Designing a minibinder against a NERD domain-containing protein from Polyangiaceae

Target sequence: MSFVHDEGKLRFAFDGDWKILKWDDHDAYVGGLQRFQETKAVDFFGLYLGEPYFIEVKDFRGHRIKNKARLSNGDLAREVAYKVRDTVAGMVWACGRSPLDGGELRGFVRPVLERSRKVPVVLWLEEDRPPGPADASTLGETIKRELTWLNPRVLVTCRSLAQTAPVHGLEVTNVS

Starting minibinder: MSSSIKDDPDFKSFLRSEAEFVEEYGERAADFILSFLENHGELFFNSPEFYELLEALLKYVKDPEKKEKVRELIEKAKRQ

All structures and binding effects described here are computed predictions, not measurements.

The first variant, R28F+N39T+L43K, is a better predicted binder than the starting design. In the binder's second helix, R28 lies against target L113, R115 and W149. Phenylalanine keeps these neighbors and gives up a hydrogen bond to the L113 backbone, but removes a positive charge from beside R115. Binder T39 retains the hydrogen bond to target R85 while losing contact with Y82. K43 hydrogen-bonds to the backbone of target Q37, which leucine only grazes. Relief of repulsion and the new bond may both help, but their effects cannot be separated. This variant becomes the template for further mutations.

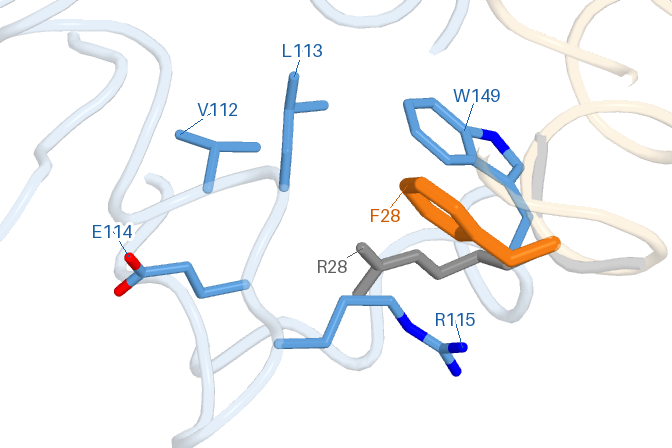
R28→F near target L113, R115 and W149, with the old side chain in gray, the new one in orange and target residues in blue. In every panel, a dashed line is a polar contact in that particular model; the discussion ignores those that don't recur across predictions.

F36→Y, also in the second helix, is predicted to impair binding. The binder's phenylalanine nestles among target L33, T39, D86 and A89. Tyrosine keeps the same neighbors and forms a hydrogen bond to T39, while binder H40 shifts from target T39 to E38. The new bond may not repay the cost of burying a polar group. The template keeps F36.

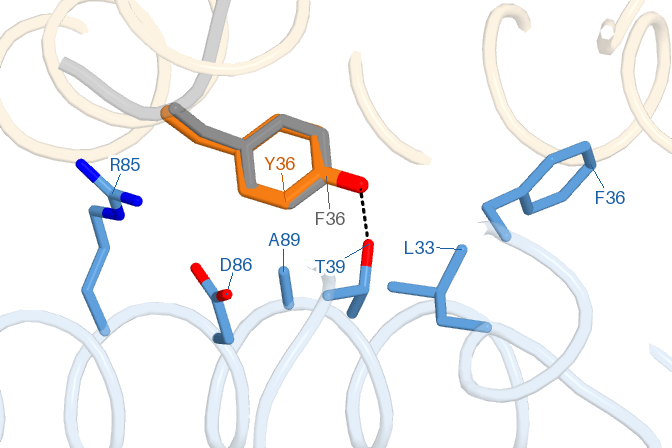
F36→Y among target L33, T39, D86 and A89.

With F36→E, the modelled interaction gets much weaker. No reliable bound arrangement emerges, so the new contacts are unknown. Glutamate removes the ring that meets target L33 and A89 and would bring a negative charge near D86. Together with the tyrosine result, this suggests that the site prefers a nonpolar side chain.

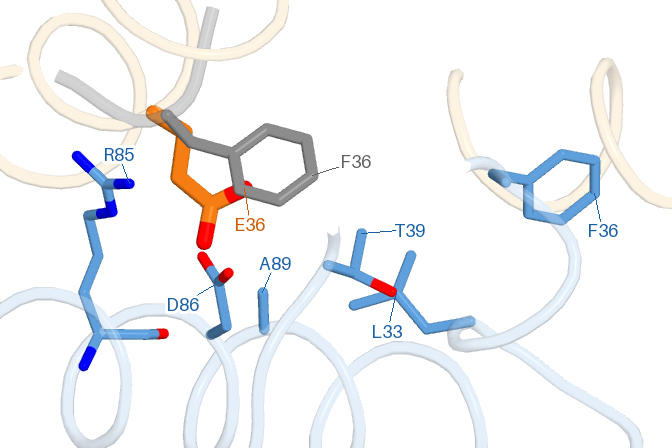
F36→E beside target L33, D86 and A89.

D10T+F11V+F44A scores below the template. In the first helix, T10 still touches target R35 and W93 and adds G32, but cannot make aspartate's salt bridge to R35. V11 remains against target F36, whereas A44, in the second helix, no longer holds steady contact with that ring. The lost charge pair and the lost aromatic contact are both plausible causes, and none of the mutations is kept.

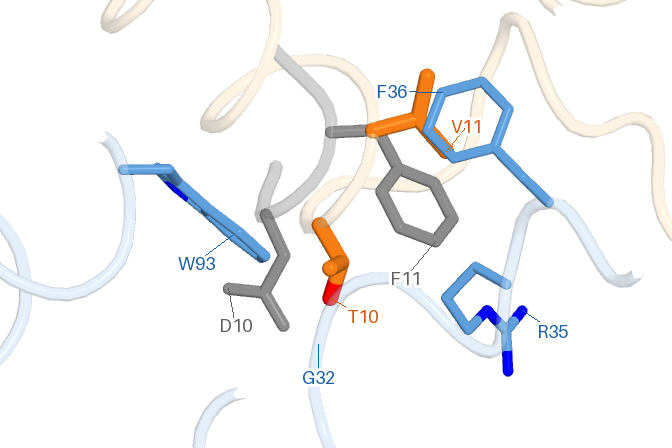
D10→T and F11→V near target G32, R35, F36 and W93.

E18→R gives a far poorer predicted binder. This first-helix glutamate only brushes target A89, V92 and W93. Arginine reaches V92 and hydrogen-bonds to the A89 backbone, and binder D10 gains a salt bridge with target R97. These added contacts do not explain the decline, though a long, charged side chain may be costly to accommodate against so nonpolar a patch. E18 stays.

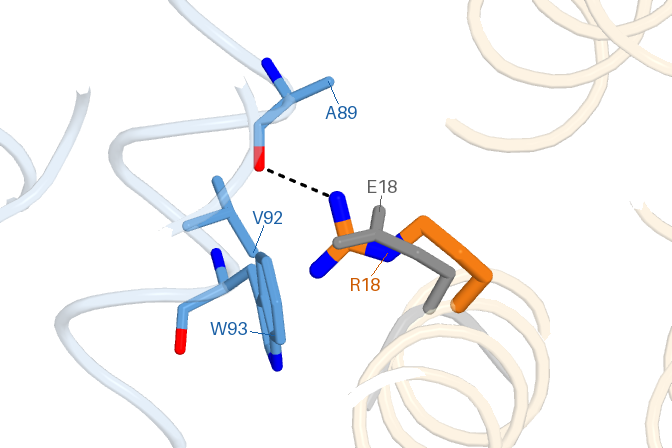
E18→R facing target A89, V92 and W93.

F11L+S35R+H40F is predicted to diminish binding sharply, and the complex cannot be modelled with confidence. In the template, binder F11 touches target F36, S35 hydrogen-bonds to target R85, and H40 hydrogen-bonds to target D86. Arginine at position 35 would put like charges together, and phenylalanine at position 40 cannot supply histidine's bond. Either could contribute, and L11 cannot be judged separately. The template is unchanged.

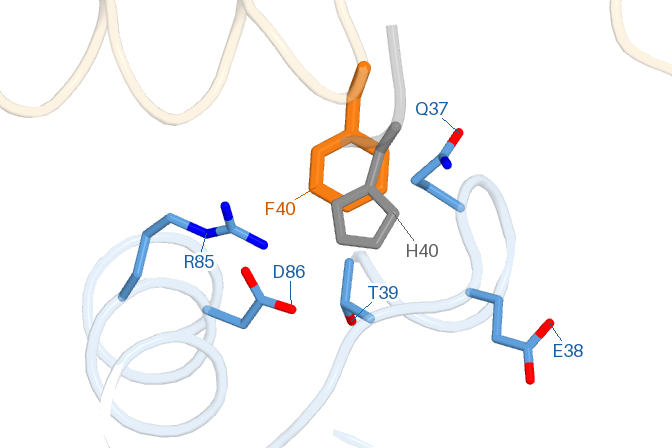
H40→F near target E38, T39, R85 and D86.

S13F+E18Y+H40N scores far below the template. F13 loses serine's hydrogen bond to target W93 and makes only glancing contact with it. Y18 settles against target A89 and V92, bonding to the A89 backbone as arginine does. N40 leaves target T39 and D86 for Q37. Although binder D8 and D10 now touch target F36, binder F14 loses that contact, S17 loses W93, and K43 loses its bond to Q37. The disturbance spans both helices and cannot be assigned to one mutation, so all are discarded.

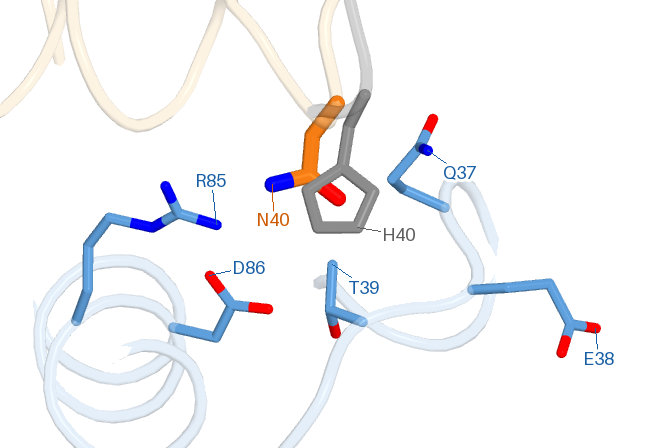
H40→N near target Q37, T39 and D86.

F11→A is predicted to boost binding. Both the large ring and the small methyl group touch target F36, so the contacts alone do not account for the gain. The phenylalanine may fit awkwardly beside a target ring that also meets binder I5, F14 and F44. A11 joins the template.

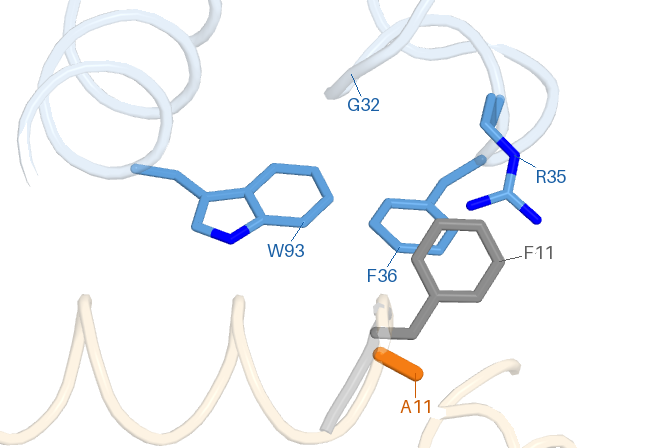
F11→A beside target F36.

The modelled interaction gets stronger with F32→L. In the second helix, phenylalanine lies against target R85, V88, A89 and W149. Leucine lets go of A89 but keeps the others, and binder F28 now also reaches target L150. An aliphatic side chain may fit this largely nonpolar surface more easily than a rigid ring. L32 is carried forward.

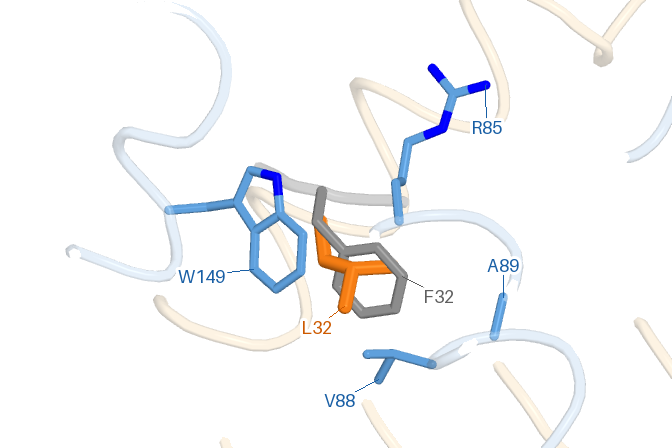
F32→L among target R85, V88, A89 and W149.

L32→V scores about level with the template. The shorter valine loses target V88 but still meets R85 and W149, and binder F36 picks up contact with R85. The site appears to tolerate a smaller aliphatic group. With no clear gain, leucine remains.

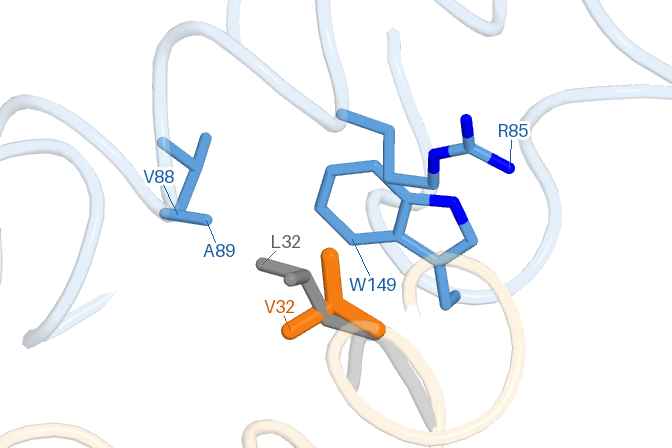
L32→V near target R85, V88 and W149.

F14→V, in the first helix, is predicted to impair binding severely. Valine has the same target neighbors as phenylalanine: L33, F36 and W93. Elsewhere, binder E18 gains contact with target A89, and binder F36 loses target T39. Keeping the same neighbors need not mean filling the same space, and valine probably leaves a gap where the ring covers a broad hydrophobic surface. F14 is retained.

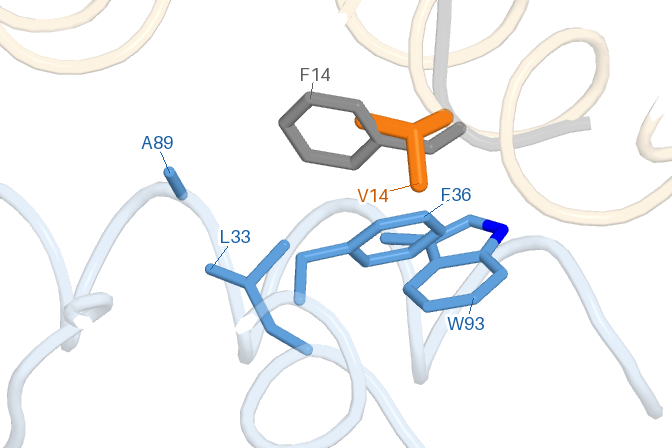
F14→V among target L33, F36 and W93.

S35→D leaves predicted binding essentially unchanged. Binder S35 hydrogen-bonds to target R85 through both its backbone and its side chain. Aspartate keeps the backbone bond and forms a salt bridge with the same arginine. The charge pair may be worth little more than serine's bond once the cost of displacing water is paid. The template keeps serine.

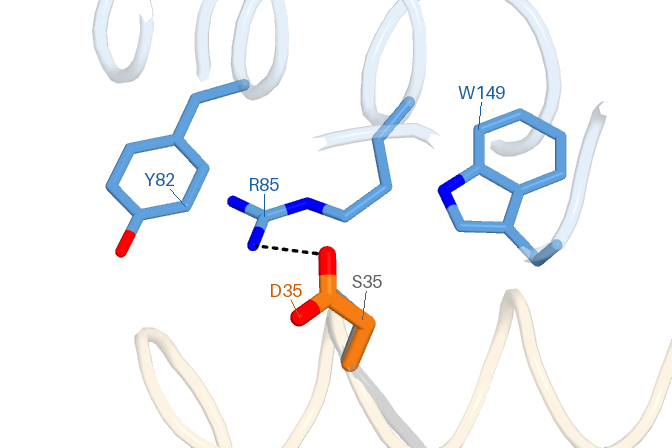
S35→D beside target R85.

With A11→I, the modelled interaction is about as strong as before. Isoleucine touches target F36 just as alanine does, while binder F36 gains contact with target R85 and binder D10 sits less closely against target R35. The earlier gain at position 11 therefore seems to come from removing phenylalanine, rather than from a need for a very small residue. A11 stays.

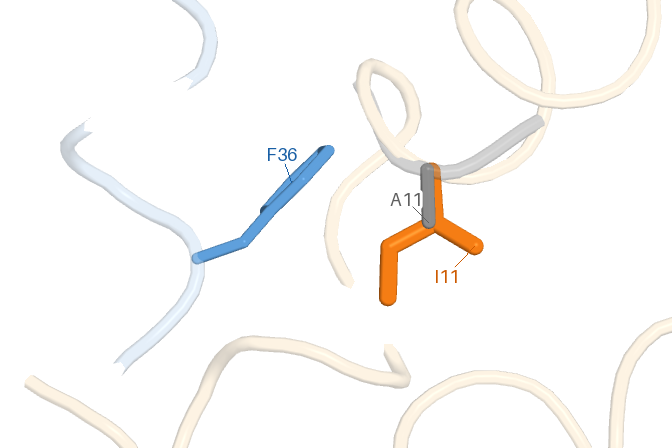
A11→I beside target F36.

L32→M is neither a better nor a poorer predicted binder. Methionine keeps target V88 and W149 and trades R85 for A89, while binder F28 loses target L150. The similar outcome suggests that neither avoiding A89 nor reaching L150 explains leucine's advantage over phenylalanine. What leucine, valine and methionine share is a nonpolar side chain without a ring. The template retains L32.

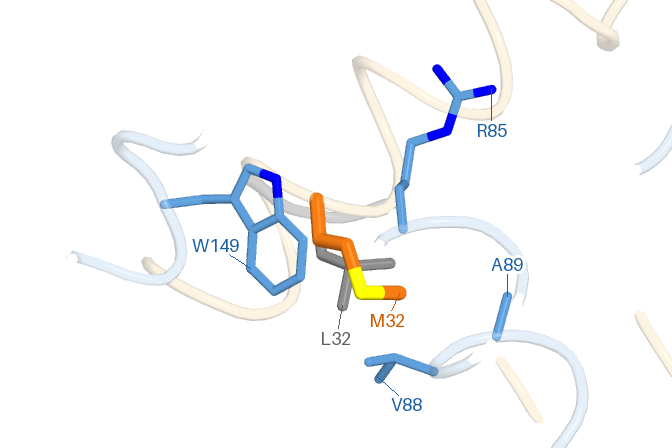
L32→M among target R85, V88, A89 and W149.

Y25→H makes no appreciable difference to predicted binding. Both of these rings, in the first helix, rest against target L113. This limited contact apparently accepts a smaller, more polar ring, and the template keeps tyrosine.

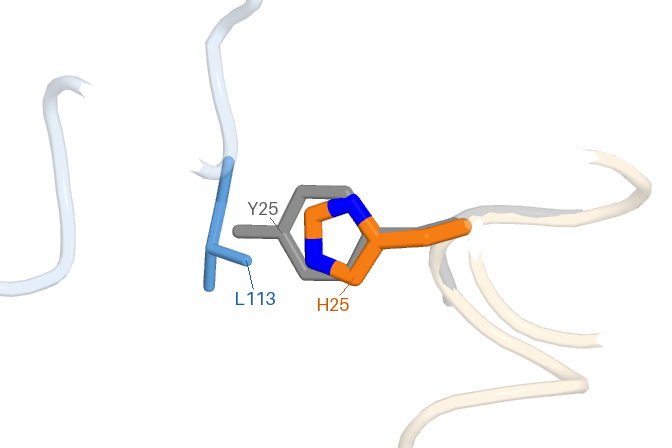
Y25→H against target L113.

The best design overall carries F11A+R28F+F32L+N39T+L43K. It is a far better predicted binder than the starting design, and its interface is modelled with confidence.

Final minibinder: MSSSIKDDPDAKSFLRSEAEFVEEYGEFAADLILSFLETHGEKFFNSPEFYELLEALLKYVKDPEKKEKVRELIEKAKRQ

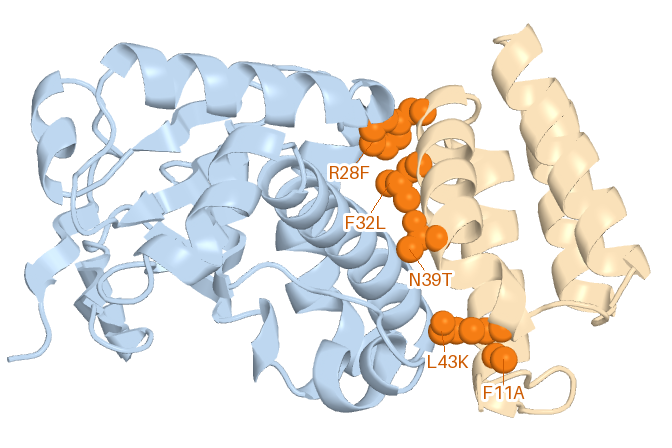
The final complex, with the target in pale blue, the binder in pale orange and the side chains that differ from the start as orange spheres.

Against this target, the predictions favor a hydrophobic center built on two binder phenylalanines: F14 against target L33, F36 and W93, and F36 against target L33, T39, D86 and A89. Binder position 32, facing target V88 and W149, does best with an aliphatic residue, and position 11 with alanine or isoleucine rather than phenylalanine. Binder F21, Y25 and F28 cover the area around target L113, with histidine equally acceptable at position 25.

Around this center, the favored design pairs binder D10 with target R35, S13 with W93, S35 and T39 with R85, H40 with D86, and K43 with the Q37 backbone, while F44 meets target F36. Aspartate serves as well as serine at position 35. Support for the other pairings, and for F28, comes from combined mutations and is less certain.

The predictions argue against shrinking binder F14, adding a hydroxyl or negative charge at binder position 36, and placing arginine at position 18. More tentatively, they discourage positive charges beside target R85 or R115 and the loss of H40. An extra hydrogen bond or salt bridge does not by itself make a better predicted binder.